The target was an autophagy-related protein from Amblyomma, possibly a single domain of it, with the sequence: MSTAEARSFKEQRSLASRKEEVTSIRRRFPSKVPVIVERYAKEKNLPLLDKTKFLVPQELTMSQFVSIVRNRLQISACQSFYLLVDNRSMANLSKTLSDVYAECHDEDGFLYITYASQEMFGV

The starting binder was a 114-residue nanobody with the sequence: QVQLVESGGGLVQAEGSLRLSCLVSGDTFSTATLGWYRQAPGKQREFVARILSDGSTYYADSVRGRFTISKDNSKKTLYLQMGSLQPEDTAVYYCRLKNNGHYWGQGTQVTVSS

Co-folded model of the target and the binder:
């Protein structure tokens, strides 16, 4: 594969295509939150996930979702791991995916979450 | 560059109303997601409301039905109409613009007396 294959989900798909996909997902799975999980672009210590799209129960907490992603990455308990929303670490991990979705989902209807090995506090 | 300036805060009696404004400089107003957040003393900043570029609106449960977010693309101004105000609404209110980056205003104080 060429070096150009490292494009993000948004760079691979048009806005119209992403919106249509979210509409279909929400119709089929109304209690699930459509989430895109991607590695932070400058991350050096964490592996890539084997998939980027997750359908997550809306009642799940962010702390539970951290555990799910950590387990899928098979990283050690000692490895630092943070989920970033809007390019900053979540301060309140007791929020549900439903709460985070309402606050932070993208124009296309997906909730975008980035993972990194270093804590980041945005703007 | 993008700059945001809030106005309209002040002291108001419980059950009263206020309208906040946020003037946005720059060319990305109409295509950006805009929102209001607030921070009460000793608490973390919390989401209040946001409006997407297509006009869709979302509210925190604590303000749904009492606050209305709106925007005027021609004036590049974001609004928050706050009604039925209670003392727990006392906070510094910040406007936010999201596009490829995140931009915050300096905030405006809202104080609701009992």
């Amino acid at each position: 594969m060429s070096t150009a294959e490292a494009r993000s989900f948004k760079e691979q798909r048009s806005l119209a295509s992403r919106k249509e996909e979210v509409t279909s997902i929400r119709r089929r799975f109304p209690s699930k939150v459509p989430v895109i999980v991607e590695r932070y672009a400058k991350e050096k210590n964490l592996p890539l996930l084997d998939k980027t799209k997750f359908l997550v129960p809306q009642e799940l907490t962010m702390s539970q979702f951290v555990s799910i992603v950590r387990n899928r990455l098979q990283i050690s308990a000692c490895q630092s791991f943070y989920l970033l929303v809007d390019n900053r670490s979540m301060a309140n991990l007791s929020k549900t995916l439903s709460d985070v979705y309402a606050e932070c989902h993208d124009e296309d209807g997906f909730l975008y979450i980035t993972y990194a090995s270093q804590e980041m506090f945005g703007v | 560059q993008v700059q945001l300036v809030e106005s309209g805060g002040g002291l108001v009696q419980a059950e009263g109303s206020l309208r906040l404004s946020c003037l946005v400089s720059g060319d990305t107003f109409s295509t950006a997601t805009l929102g209001w957040y607030r921070q009460a003393p000793g608490k973390q900043r919390e989401f209040v409301a946001r409006i997407l570029s297509d006009g869709s609106t979302y509210y925190a449960d604590s303000v749904r039905g009492r606050f209305t977010i709106s925007k005027d693309n021609s004036k590049k101004t974001l609004y928050l109409q706050m009604g039925s105000l209670q003392p727990e609404d006392t906070a510094v209110y910040y406007c936010r613009l999201k596009n490829n980056g995140h931009y915050w205003g300096q905030g405006t104080q809202v104080t609701v007396s009992s």

Residues are numbered sequentially along each chain, not by an antibody scheme. The site on the target comprised helical residues Arg26, Asp99 and Tyr101 to Cys104, together with loop residues Asp86 and His105 to Glu107. The nanobody met this largely acidic surface with its three complementarity-determining regions (CDRs) and part of its framework. All structures and binding outcomes here were computed, and none was measured. Each round tested one replacement in the binder against the baseline, the best design up to that point.

The first round changed leucine 52 to glycine in CDR2, where the leucine had packed against the target's Glu107. Predicted affinity was much lower, and the model could not place the binder with confidence. Glycine has no side chain to rest against the glutamate, and it may also have loosened the loop.

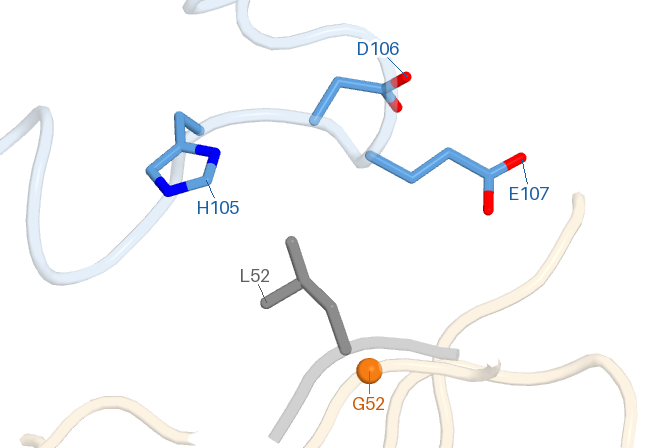
Leucine 52 (gray) to glycine (orange), with target residues His105, Asp106 and Glu107 in blue. Only one of the repeated predictions is pictured each time, with dashes for its possible hydrogen bonds; the text counts only contacts that most of the models share.

Round two changed alanine 32 to methionine, at a CDR1 position that only grazed the target's Glu107. The calculation was indifferent. Methionine found no lasting partner, suggesting that its extra length went unused, although the binder's framework Tyr37 gained a hydrogen bond to the target's Glu103.

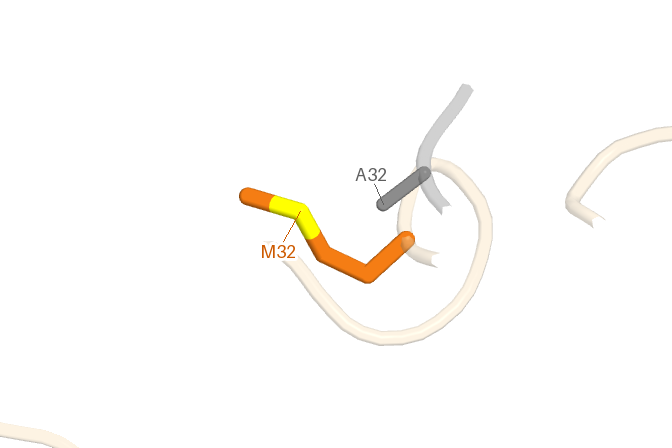
Alanine 32 to methionine, with no target residue near enough to draw.

In CDR3, arginine 96 to histidine replaced a residue that formed a salt bridge with the target's Asp86 while lying near its like-charged Arg88. The predicted effect was neutral. Histidine made no stable contact, so the lost attraction and relieved repulsion may have cancelled. The binder's Tyr37 hydrogen-bonded to and packed against the target's Glu103.

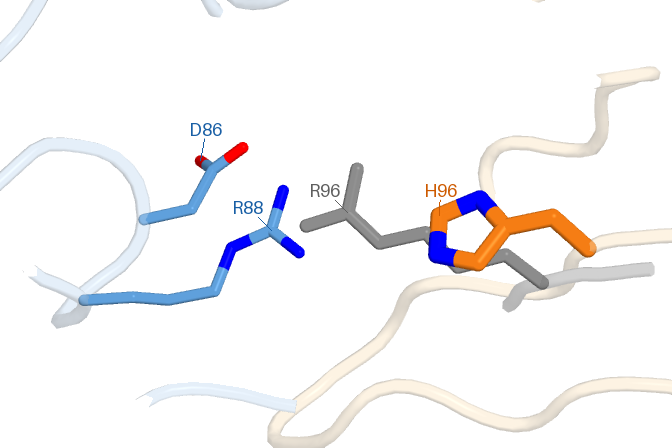
Arginine 96 to histidine, with the target's Asp86 and Arg88.

Next came serine 53 to aspartate in CDR2. The serine had hydrogen-bonded to the target's Glu107 through both backbone and side chain. By the model, the variant was far less likely to bind, and it had no reliable pose. Placing a carboxylate beside the glutamate probably turned attraction into repulsion.

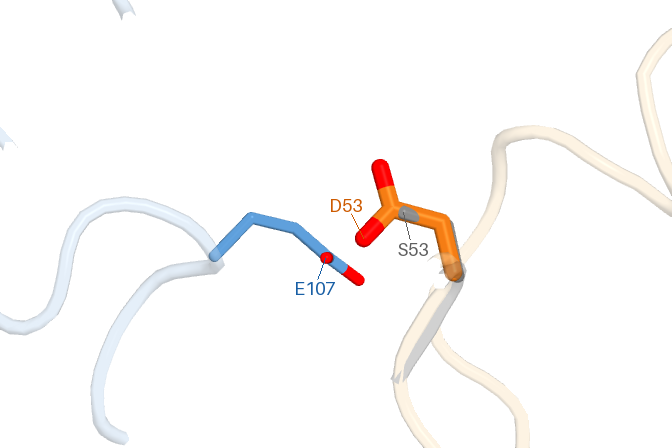
Serine 53 to aspartate, overlaid on the earlier design's pose, with the target's Glu107.

Round five changed arginine 50 to glutamine. This CDR2 arginine had hydrogen-bonded to the backbone of the target's Tyr101, Ala102, Glu103 and His105, made a further hydrogen bond to His105, and packed along Glu103 to His105. The calculation strongly disfavored the replacement and gave no convincing complex. Backbone carbonyls exposed at the end of a helix suit a positive group, which the shorter, neutral glutamine presumably could not imitate.

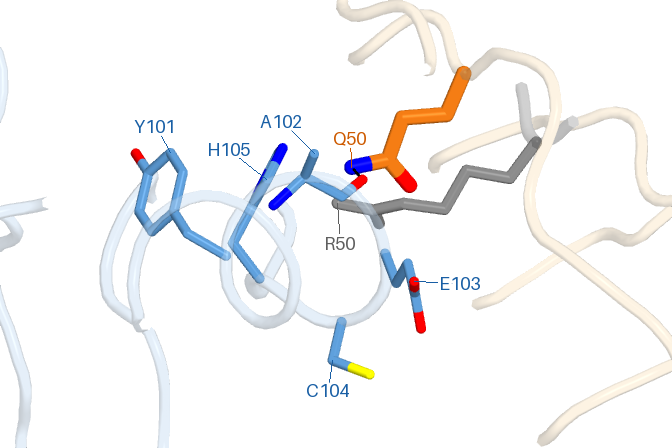
Arginine 50 to glutamine, with target residues Tyr101 to His105.

Aspartate 54 to lysine reversed a CDR2 charge that had only marginal contact with the target's Lys19 and Glu107. Predicted affinity stayed about level. The new lysine lay near the like-charged Lys19, apparently too peripheral an encounter to matter.

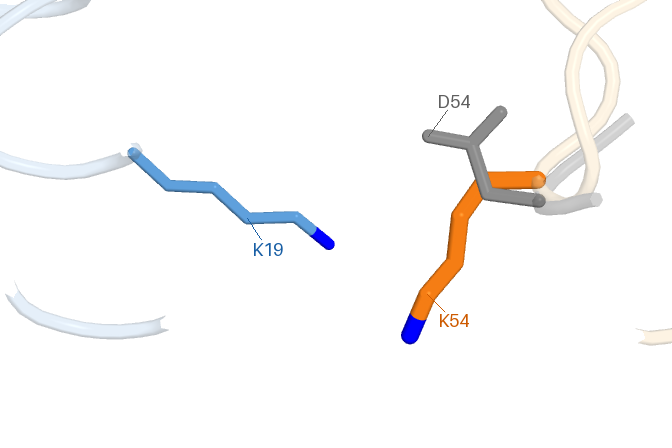
Aspartate 54 to lysine, with the target's Lys19.

Round seven changed threonine 33 to asparagine in CDR1, where the threonine had hydrogen-bonded to the target's Glu107. The model found binding about as likely as before. Asparagine held no consistent contact, while the binder's Tyr37 gained its hydrogen bond to the target's Glu103. The threonine's bond therefore seemed dispensable, or could be offset.

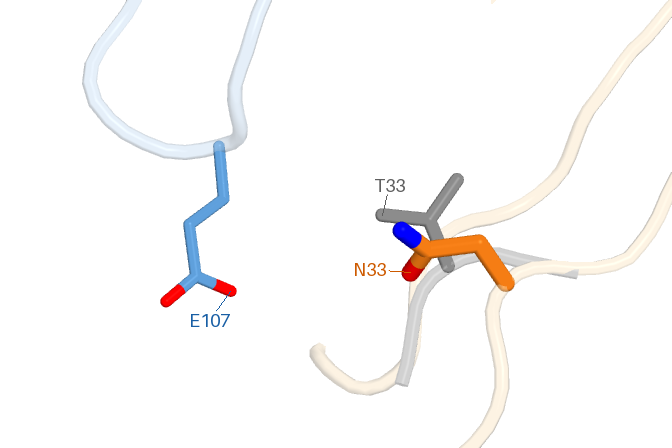
Threonine 33 to asparagine, with the target's Glu107.

Serine 53 to glycine returned to the CDR2 residue that hydrogen-bonded to the target's Glu107. The predicted effect was negative, though milder than with aspartate, and the pose was uncertain. Glycine adds no charge, so losing the side chain and gaining backbone flexibility was the likelier cause.

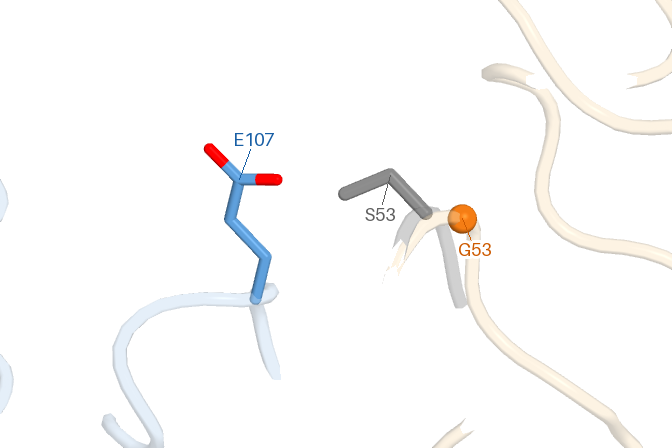
Serine 53 to glycine, with the target's Glu107.

Round nine changed the same hydrogen-bonding residue, serine 53, to valine. Predicted affinity was essentially unchanged. Valine only brushed the target's Glu107, but the binder's Asp54 formed a salt bridge with the target's Lys19, and its Tyr37 bonded to and packed against Glu103. A compact, uncharged side chain apparently sufficed, perhaps helped by those other contacts.

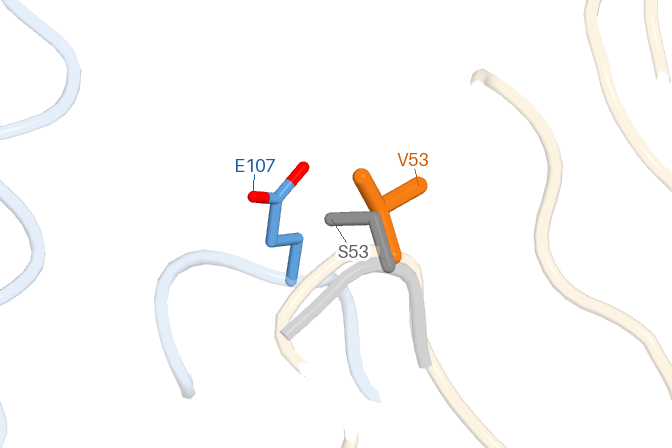
Serine 53 to valine, with the target's Glu107.

Arginine 96 to lysine revisited the CDR3 position that paired with the target's Asp86 and lay near its Arg88. The calculation favored this variant, which became the baseline. Lysine lost the salt bridge yet remained near Arg88, and the binder's Tyr37 engaged the target's Glu103. Since the same Tyr37 contacts had appeared with histidine to no benefit, the contacts did not explain the gain.

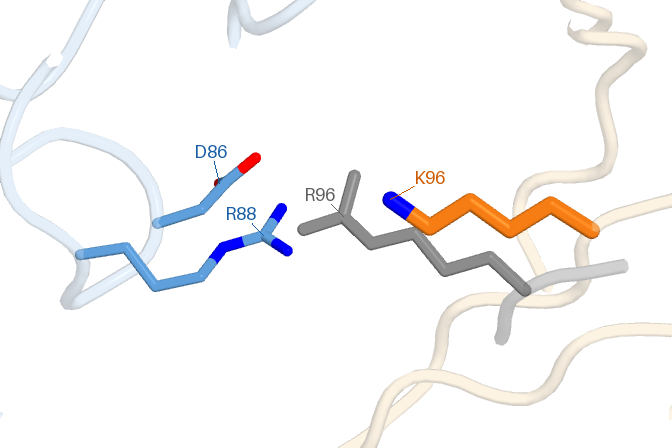
Arginine 96 to lysine, with the target's Asp86 and Arg88.

With Lys96 carried forward, round eleven changed tyrosine 59 to serine, at a CDR2 position in slight contact with the target's Ala102. The predicted effect was negligible. Serine kept that faint contact, and the binder's neighboring Tyr58 lost its hydrogen bond to the target's His105. Neither the ring at position 59 nor that bond appeared to contribute much.

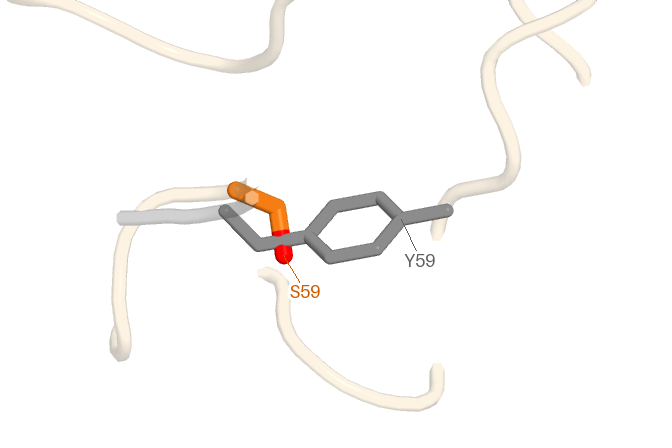
Tyrosine 59 to serine, with no target residue within drawing range.

Alanine 32 to serine altered a CDR1 residue that had no persistent target contact in this baseline. By the model, the variant was more likely to bind, and the replacement was kept. Serine just reached the target's Glu107, and the binder's Lys96 was no longer close to the target's Arg88. Relief of that repulsion may have helped, but the link to position 32 was unclear.

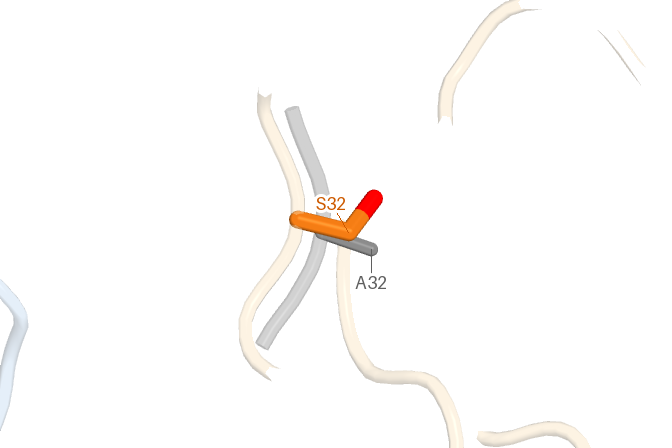
Alanine 32 to serine, with no target residue close enough to show.

On the baseline carrying Ser32 and Lys96, round thirteen changed serine 53 to tyrosine. The serine still held its hydrogen bonds to the target's Glu107. Predicted affinity was far lower, and no dependable pose emerged. Given that valine had been tolerated, the aromatic ring was probably too large for this space.

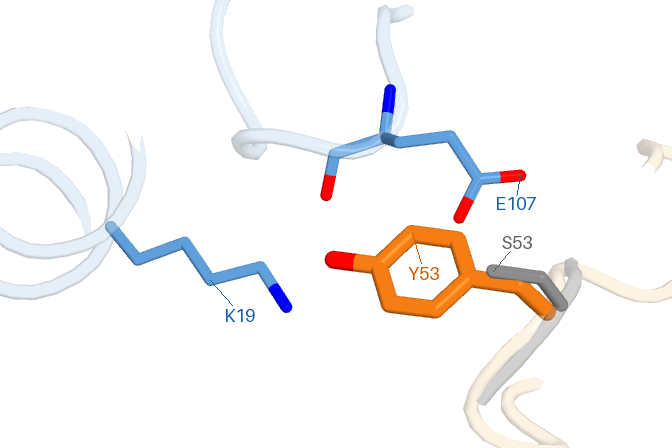
Serine 53 to tyrosine, overlaid on the earlier design's pose, with the target's Lys19 and Glu107.

Threonine 33 to phenylalanine replaced the CDR1 hydroxyl that bonded to the target's Glu107. The predicted effect was strongly negative, leaving the binder's placement in doubt. Asparagine had lost the same bond harmlessly, which pointed to the ring's bulk and nonpolar character beside a charged residue.

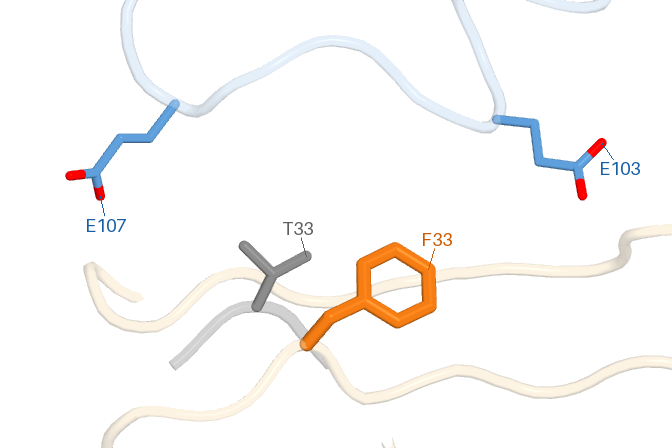
Threonine 33 to phenylalanine, with the target's Glu103 and Glu107.

Round fifteen changed arginine 50 to tryptophan. In this baseline the arginine bonded to the backbone of the target's Ala102, Glu103 and His105 and packed along Glu103 to His105. The model judged binding much less likely and settled on no trustworthy pose. A rigid, neutral indole presumably could neither fit as the flexible arginine had nor supply its charge.

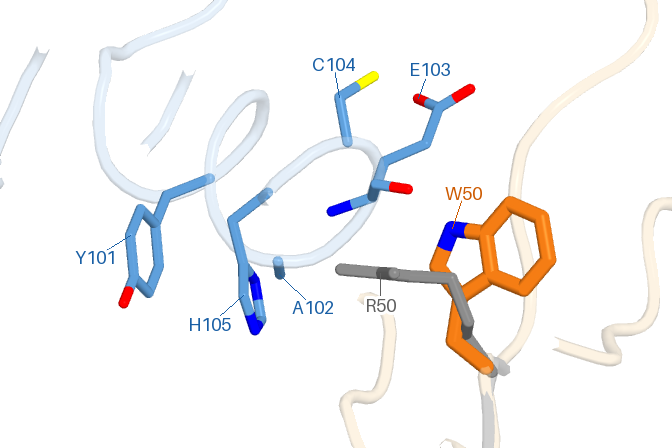
Arginine 50 to tryptophan, overlaid on the earlier design's pose, with target residues Tyr101 to His105.

Tyrosine 58 to tryptophan altered a CDR2 ring that packed against the target's Ala102 and His105 and hydrogen-bonded to the latter. Predicted affinity was higher, and this variant became the baseline. Tryptophan gave up the hydrogen bond but extended the packing to the target's Tyr101. Broader coverage probably outweighed a bond that round eleven had suggested was expendable.

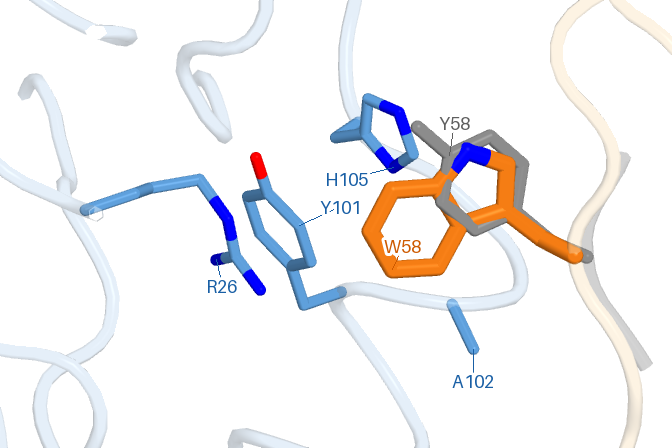
Tyrosine 58 to tryptophan, with the target's Arg26, Tyr101, Ala102 and His105.

Round seventeen changed arginine 50 to lysine, where the arginine was again bonded to the target's backbone at Tyr101, Ala102, Glu103 and His105. The calculation showed no clear preference, so arginine stayed. Lysine kept these contacts apart from the bond to Tyr101, and it no longer packed on Cys104. Set beside glutamine and tryptophan, this implied that a positive charge on a long, flexible chain was what mattered.

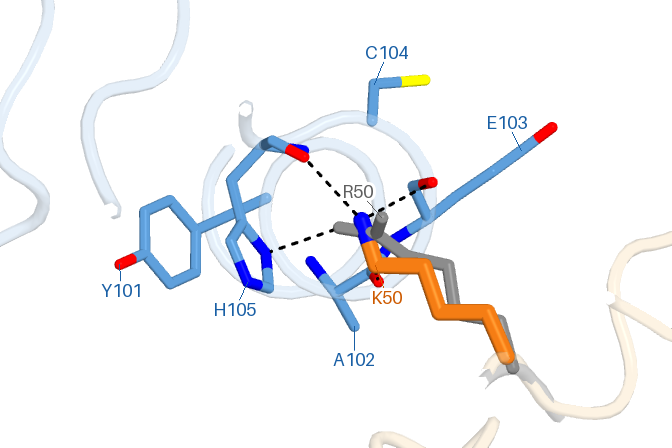
Arginine 50 to lysine, with target residues Tyr101 to His105.

The best design overall combined alanine 32 to serine, tyrosine 58 to tryptophan and arginine 96 to lysine. The calculation favored it greatly over the starting nanobody and modelled its interface with confidence. Its sequence was: QVQLVESGGGLVQAEGSLRLSCLVSGDTFSTSTLGWYRQAPGKQREFVARILSDGSTWYADSVRGRFTISKDNSKKTLYLQMGSLQPEDTAVYYCKLKNNGHYWGQGTQVTVSS

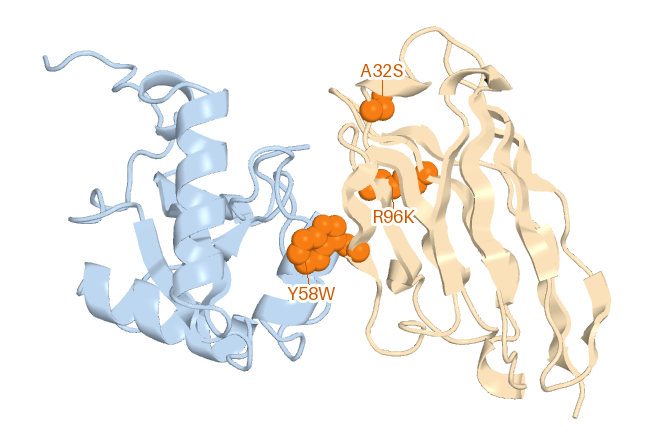
The final complex, with the target in pale blue, the binder in pale orange and the side chains that differ from the start as orange spheres.

For this target, the predictions favored a binder anchored by arginine or lysine at position 50, facing the target's backbone from Ala102 to His105, with a broad aromatic at position 58 covering Tyr101, Ala102 and His105. Around the target's Glu107, they favored keeping the binder's Leu52 and using compact, uncharged residues at positions 33 and 53. Serine at 32 and lysine at 96 were preferred for less evident reasons, while positions 54 and 59 tolerated the replacements tried. The binder's Tyr37 and Phe47 against the target's Glu103, and its Lys98 and His102 against Asp86, completed the modelled interface but were never varied. The predictions argued against a neutral residue at 50, glycine at 52 or 53, a negative charge at 53, and aromatic bulk at 33 or 53.